Editing a nanobody against a Roseburia cupin

An arginine stands in an otherwise acidic surface loop of this Roseburia cupin, directly before three consecutive glutamates. That loop and the partly hydrophobic strands nearby form the site for a 113-residue nanobody. All structures and outcomes here are computational predictions from a structural model, plausible but not verified by experiment.

Target sequence: MSTLKNLPTEKAQPLDHLIDIREHQVVSMSLSNSDHVRMTMLAFADGEDVREEEYPGDTMYVLLDGEAYIYTKDQNYLLQKGETLMIPEGISHGVKGNGAFKLMQITVTG

Starting nanobody: QVQLVESGGGLVQPGRSLRLSCAASGYVFLLYTVAWYRQAPGKQRELVASIDTFGKPKYADSVKGRFTISRDNGKNTVYLQMNSLKPEDTAVYYCNVGGDNYWGQGTQVTVSS

Predicted complex (target, then binder):
Amino acid sequence: MSTLKNLPTEKAQPLDHLIDIREHQVVSMSLSNSDHVRMTMLAFADGEDVREEEYPGDTMYVLLDGEAYIYTKDQNYLLQKGETLMIPEGISHGVKGNGAFKLMQITVTG
Amino acid sequence: QVQLVESGGGLVQPGRSLRLSCAASGYVFLLYTVAWYRQAPGKQRELVASIDTFGKPKYADSVKGRFTISRDNGKNTVYLQMNSLKPEDTAVYYCNVGGDNYWGQGTQVTVSS
Repeated sequence: MSTLKNLPTEKAQPLDHLIDIREHQVVSMSLSNSDHVRMTMLAFADGEDVREEEYPGDTMYVLLDGEAYIYTKDQNYLLQKGETLMIPEGISHGVKGNGAFKLMQITVTG
Repeated sequence: QVQLVESGGGLVQPGRSLRLSCAASGYVFLLYTVAWYRQAPGKQRELVASIDTFGKPKYADSVKGRFTISRDNGKNTVYLQMNSLKPEDTAVYYCNVGGDNYWGQGTQVTVSS
């Protein structure tokens, strides 16, 4: 059984083309089947967000399209297309956009 | 718009089982810790079980070994399997997503002869 899923195996494609923004919602697509790694592609309509949550491992974000902020109690990090940020385990944070955006979230737990 | 709809409550005899479900709509369920709380009349609301984003559960001592929490992120649904029910489990059970962010309306569980 493959530990990655929903990814192309026969023709390379731009990563952000695998998911579409839909009005008034957050669309998600799981890319992993693993007890230790969760990889999720996400597409946020304008005005959609994920409020503060704490994840059970170091969490990496990659901005795929648009602009978004990763925020904690103390910090606000703007990400533009192609940029990445890692939030260590134990730090609660949320995600919000400056318009619609696409994001990959990767959490690795030991 | 986030809506949480609990189901599966009812009246059962002691020793029997119930399975509660909480279906979520309008948001990305997989990104949040999900929990079941309960509140008996005249009591404070108490945590029963939670399940984190990787599926790791935690339980109140009063329900360990009897209750099992699980989640199906593909269906945006969390479940509480309640076995060996006791009269002291009688309460309104509430689904919770993301801590103080989202709460359901509750479903009544009554355990009596």

Both chains are numbered sequentially, without an antibody numbering scheme. Edits are always in the binder, and the residues they contact belong to the target. The binder's loops are CDR1 (including positions 27–33), CDR2 (52–57) and CDR3 (98–102). Each design is built on, and compared with, the best design so far.

1. The first design makes Y27S, L30H and G55D. Tyr27 and Gly55 have no stable contacts, and Leu30 only grazes the target's Ser28, Arg38 and Thr40. The result is expected to be a much stronger binder, and all three edits are kept. Ser27 hydrogen-bonds to the Val26 backbone, His30 hydrogen-bonds to Ser28, and Asp55 lies just within reach of Arg38. Polar groups probably suit this polar patch, though no edit can be credited alone.

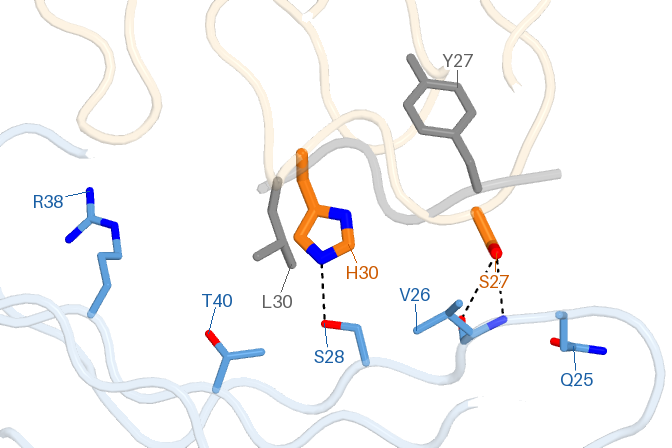
L30H and Y27S near the target's Val26, Ser28, Arg38 and Thr40, with old side chains gray, new ones orange and target residues blue. Throughout, dashed lines are the polar contacts of just the one model drawn; the description keeps to bonds found in a majority of the models.

2. S27Y, V28A and H30A replace the two new hydrogen-bonding residues and a valine resting against the target's Val26 and Val50. This design is a poorer predicted binder. Both hydrogen bonds disappear, Ala28 reaches only Val26, and CDR3 loses hydrogen bonds to Arg51 and Glu52. These losses apparently outweigh a new salt bridge from the binder's Asp55 to Arg38.

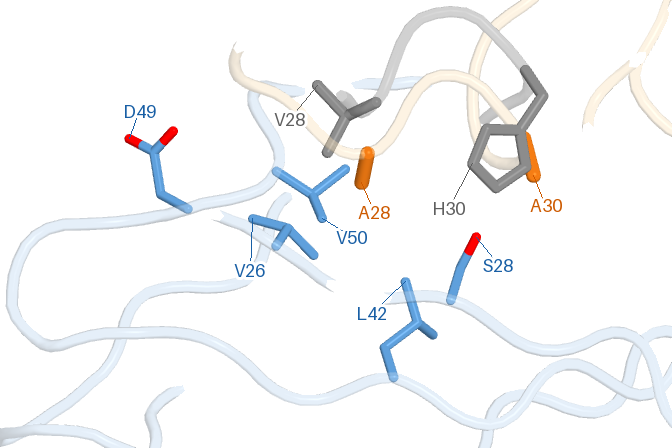
V28A and H30A with the target's Val26, Ser28 and Val50.

3. Next come H30L, P57T and N101Y. His30 bonds to Ser28, Pro57 has no lasting contact, and Asn101 lies against Arg51 while bonding to the Glu52 backbone. The combination is computed to be unfavorable. Tyr101 contacts both Arg51 and Glu52 and hydrogen-bonds to the latter, but the backbone bond is gone. Leu30 cannot bond to Ser28, and Thr57 adds no contact. The lost bonds may explain the decline.

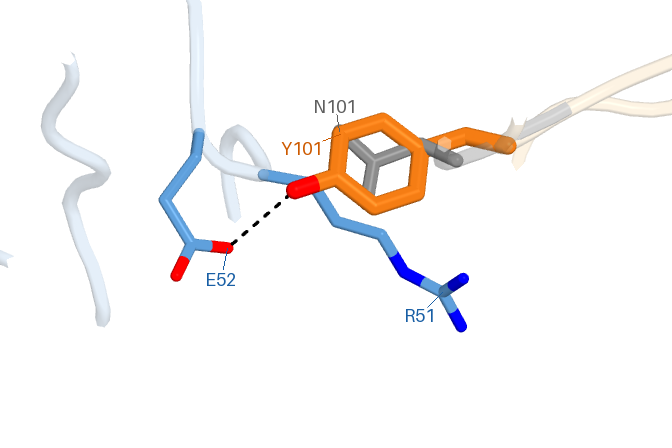
N101Y beside the target's Arg51 and Glu52.

4. S27P and N101L alter the residues that bond to the backbones of Val26 and Glu52. A much weaker binder is expected. Pro27 still touches Val26 and Leu101 still touches Arg51, but neither hydrogen-bonds, and the binder's Tyr102 loses its bond to Arg51. Nonpolar contact seems a poor substitute here.

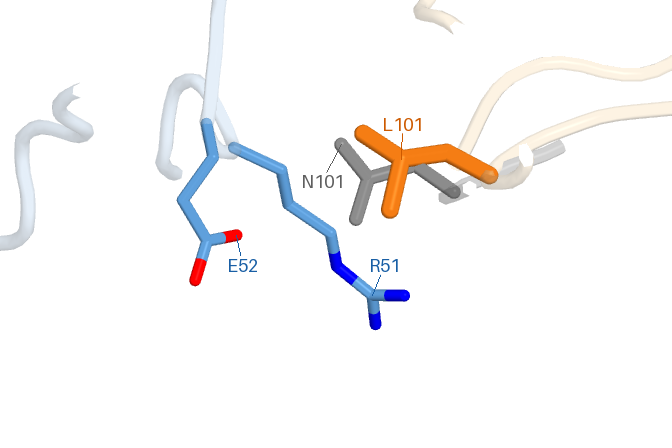
N101L with the target's Arg51 and Glu52.

5. H30N changes the partner of Ser28, while G98E adds a side chain where glycine skims Glu52 and Glu53. The pair is computed to be highly unfavorable. The model cannot place the binder reliably, so its contacts are unknown. A glutamate beside two target glutamates could bring both crowding and repulsion.

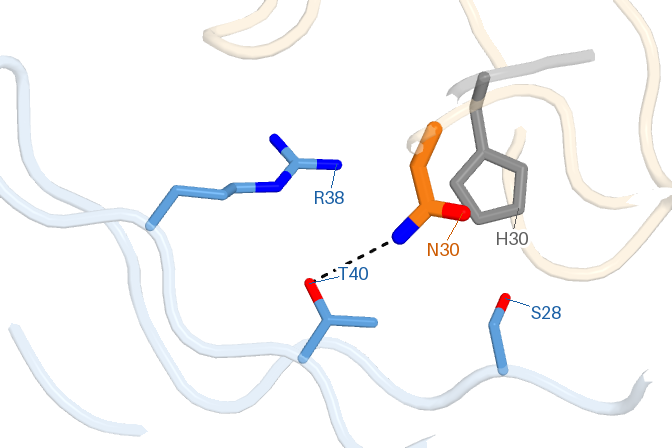
H30N near the target's Ser28, Arg38 and Thr40.

6. L31F and F54L exchange aliphatic and aromatic side chains. Leu31 sits against Leu42 and Val50, with a backbone hydrogen bond to Tyr55. Phe54 nestles among Asp35, His36, Val37, Arg38, Pro56, Thr107 and Thr109. The design is a far poorer predicted binder, with no dependable binding geometry. Both positions stay hydrophobic, which suggests that shape matters at one or both.

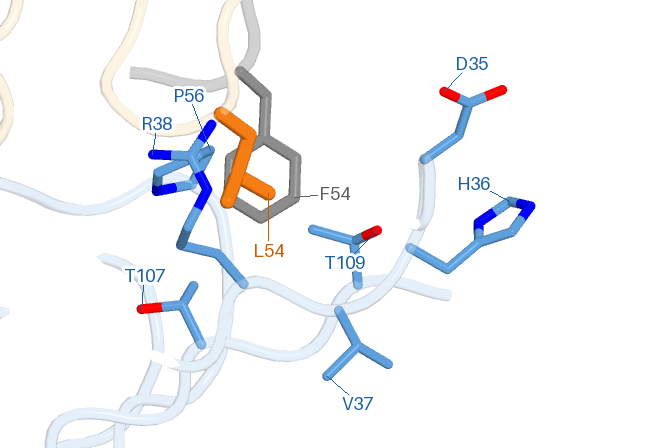
F54L among the target's Asp35, His36, Val37, Arg38, Pro56, Thr107 and Thr109.

7. Y32T and N101T act on residues facing the acidic loop. Tyr32 covers Val50, Arg51 and Glu53 and bonds to the Arg51 backbone, while Asn101 meets Arg51 and Glu52. The variant is expected to be a much weaker binder, and its placement is uncertain. Short, branched threonines may fail to reach the loop.

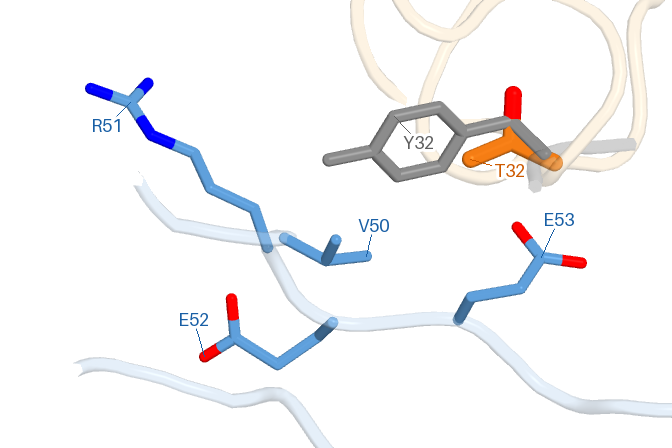
Y32T, with the variant overlaid on the earlier design's pose, near the target's Val50, Arg51, Glu52 and Glu53.

8. S27Y and N101Y put tyrosines in place of the residues bonded to the Val26 and Glu52 backbones. These edits are computed to be strongly unfavorable. Tyr27 only brushes Asp49, Val50 and Arg51. Tyr101 again bonds to Glu52, but both backbone bonds are lost, as is the bond from the binder's Tyr102 to Arg51. The added bulk may disturb how the loops settle.

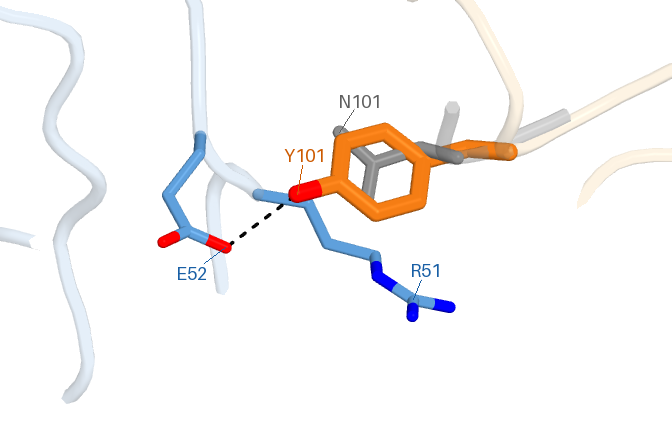
N101Y against the target's Arg51 and Glu52.

9. This design combines T33L, D52S and Y102R. Thr33 bonds to Glu53 through both backbone and side chain, Asp52 lightly touches Pro56, and Tyr102 leans on and bonds to Arg51. It is a far poorer predicted binder, and the model finds no trustworthy arrangement. Leucine lacks the hydroxyl that bonded to Glu53, and Arg102 may be repelled by the target's Arg51.

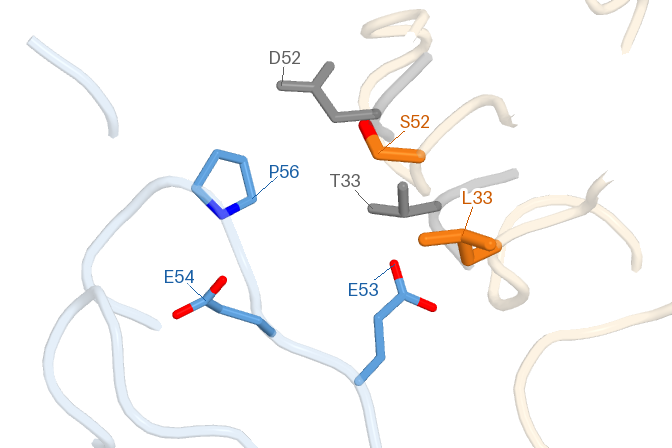
T33L and D52S near the target's Glu53, Glu54 and Pro56.

10. T33Y enlarges the partner of Glu53, and F54Q replaces the ring lodged between Val37, Pro56 and their neighbors. The computed effect is again very unfavorable, with the binder's position unresolved. Tyrosine may be too long for the Glu53 bond, and glutamine lacks the ring's broad nonpolar face.

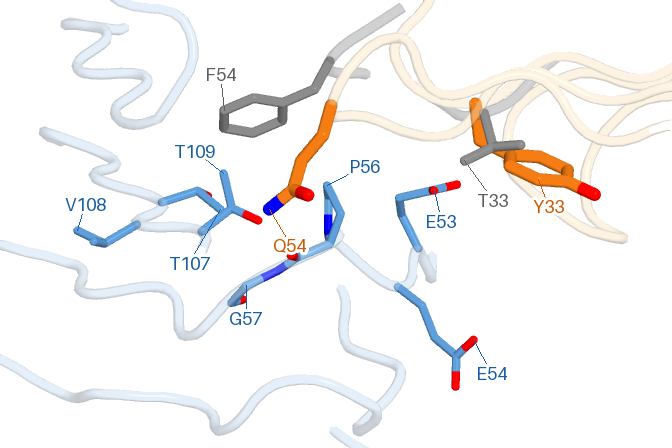
F54Q and T33Y, with the variant overlaid on the earlier design's pose, near the target's Glu53, Glu54, Pro56 and Thr107.

11. T33S trims a methyl group from the partner of Glu53, and G99R replaces a glycine with no regular contact. The design is expected to be a stronger binder and becomes the best design so far. Ser33 preserves the bonds to Glu53. Arg99 forms a salt bridge with Glu53, lies along Glu54 and bonds to its backbone. Charge pairing is the likely benefit, although the edits are not tested separately.

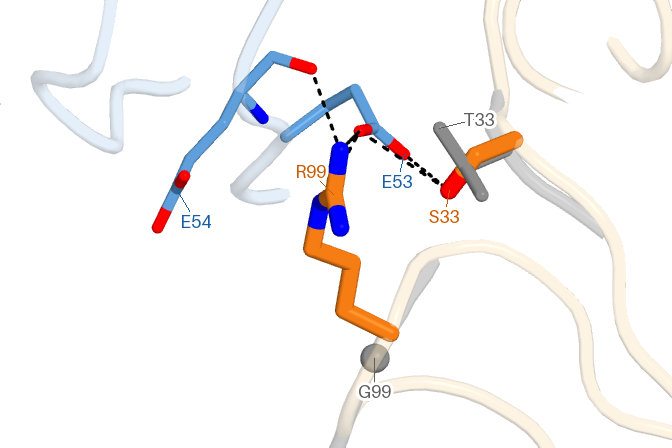
T33S and G99R with the target's Glu53 and Glu54.

12. L31F enlarges the leucine against Leu42 and Val50, while F54Y adds a hydroxyl to the ring in the pocket by Val37 and Pro56. The outcome is a much poorer predicted binder. Phe31 keeps its hydrophobic partners but loses the backbone bond to Tyr55. Tyr54 retains only Pro56 from the pocket and bonds to Glu89 instead. Either enlargement could have shifted the binder.

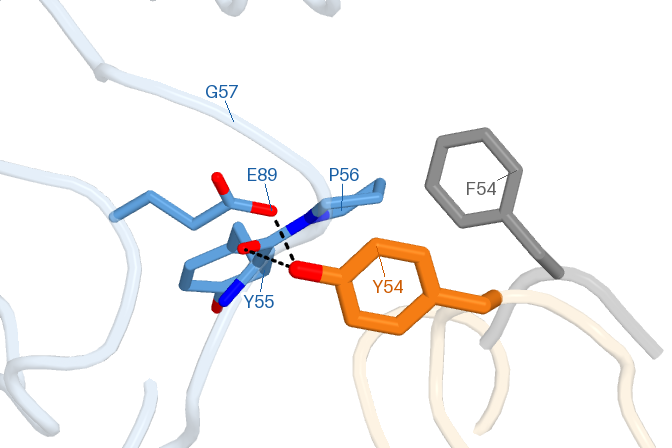
F54Y, with the old binder overlaid on the new pose, near the target's Tyr55, Pro56 and Glu89.

13. S27T adds a methyl group to the serine bonded to Val26, and L31N puts an amide where leucine meets Leu42 and Val50. A far weaker binder is expected, and no pose can be assigned with confidence. Burying a polar amide against hydrophobic residues is a plausible cause.

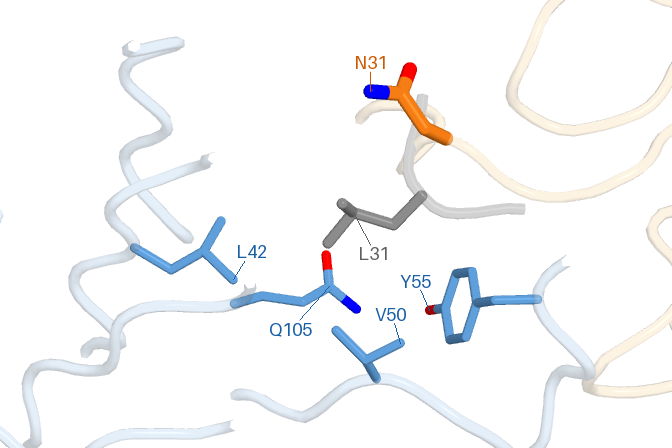
L31N, with the variant overlaid on the earlier design's pose, near the target's Leu42, Val50, Tyr55 and Gln105.

14. Y32H and N101H introduce two histidines. Tyr32 rests on Val50 and Arg51 and bonds to the Arg51 backbone, while Asn101 touches Arg51 and bonds to the Glu52 backbone. The pair is computed to be favorable and is carried forward. His32 stays against Arg51 and now bonds to Glu53. His101 keeps the backbone bond and adds hydrogen bonds to Arg51 and Glu52. Histidine can both donate and accept such bonds, which probably suits these opposite charges.

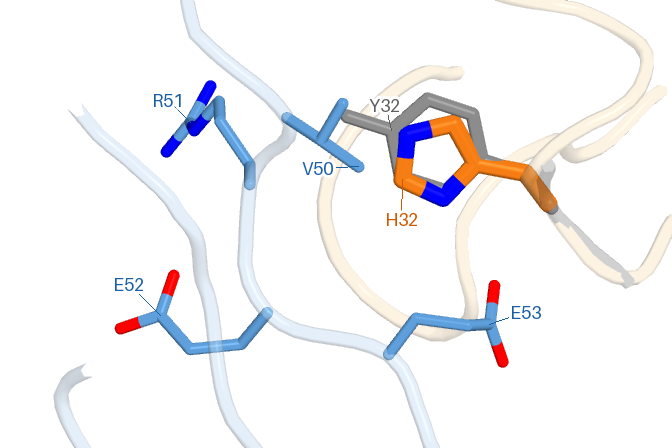
Y32H with the target's Val50, Arg51, Glu52 and Glu53.

15. L31H, R99K and Y102W change the leucine on Leu42 and Val50, the arginine holding Glu53 and Glu54, and the tyrosine on Arg51. This is expected to be a much weaker binder. His31 loses the backbone bond to Tyr55, Lys99 hardly reaches Glu53, and Trp102 remains on Arg51. The binder's Phe54 also slips away from Asp35 and Val37. Positive charge alone appears insufficient to hold the salt bridge.

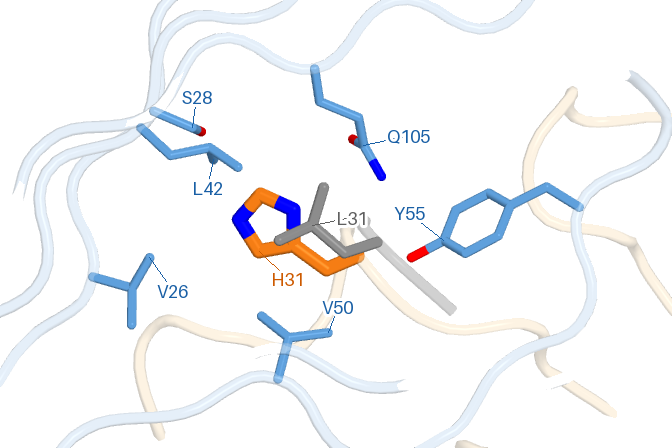
L31H near the target's Leu42, Val50, Tyr55 and Gln105.

16. S27Y and H32Y restore the original tyrosines where serine bonds to Val26 and histidine meets Arg51 and Glu53. Predicted binding is essentially unchanged, so the best design so far stands. Tyr27 lies against Gln25 and Val26, and Tyr32 regains Val50 and the Arg51 backbone bond, while the binder's His101 loses one bond to Glu52. Packing may offset the lost hydrogen bonds. This hints that positions 30 or 55, and 101, mattered more in designs 1 and 14.

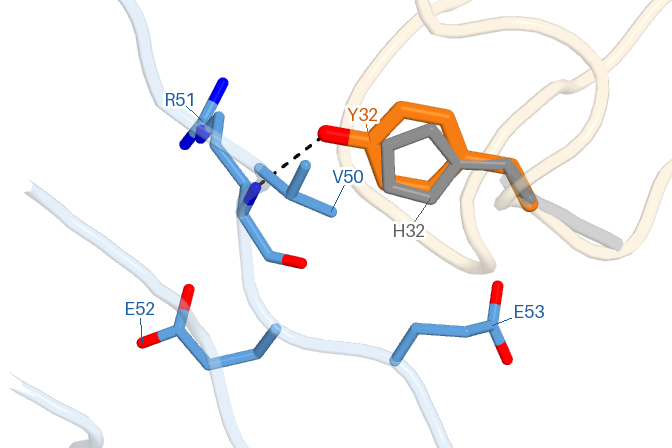
H32Y beside the target's Val50, Arg51, Glu52 and Glu53.

Design 14 is the best overall, carrying Y27S, L30H, Y32H, T33S, G55D, G99R and N101H. It is a far better predicted binder than the start, and its interface is modelled with confidence.

Final nanobody: QVQLVESGGGLVQPGRSLRLSCAASGSVFHLHSVAWYRQAPGKQRELVASIDTFDKPKYADSVKGRFTISRDNGKNTVYLQMNSLKPEDTAVYYCNVGRDHYWGQGTQVTVSS

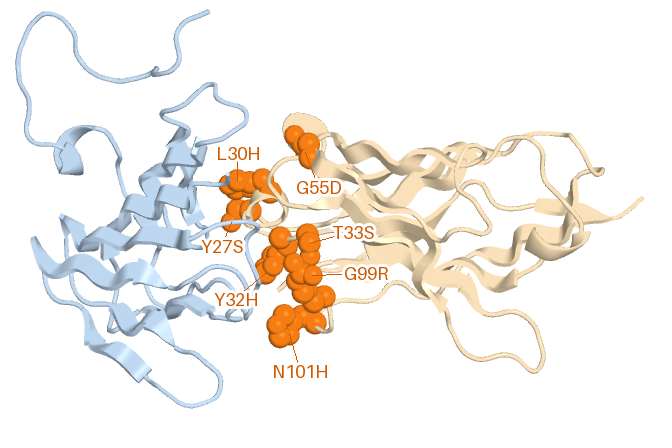
The final complex, with the target pale blue, the binder pale orange and side chains that differ from the start as orange spheres.

Against this target, the predictions favor two hydrophobic anchors in the binder: Leu31 on the target's Leu42 and Val50, and Phe54 in the pocket around Val37 and Pro56. Every design altering either fares much worse, though always alongside other edits. The target's charged loop favors a small hydroxyl side chain at binder position 33, arginine at 99, histidine at 101 and an aromatic ring at 102. His30 supplies a hydrogen bond to the target's Ser28, with the binder's Val28 packing nearby. Position 32 accepts histidine or tyrosine, and position 27 serine or, in the final background, tyrosine. The predictions argue against reshaping the anchors, placing bulk at 33, using leucine, threonine or tyrosine at 101, or adding negative charge beside the target's glutamates.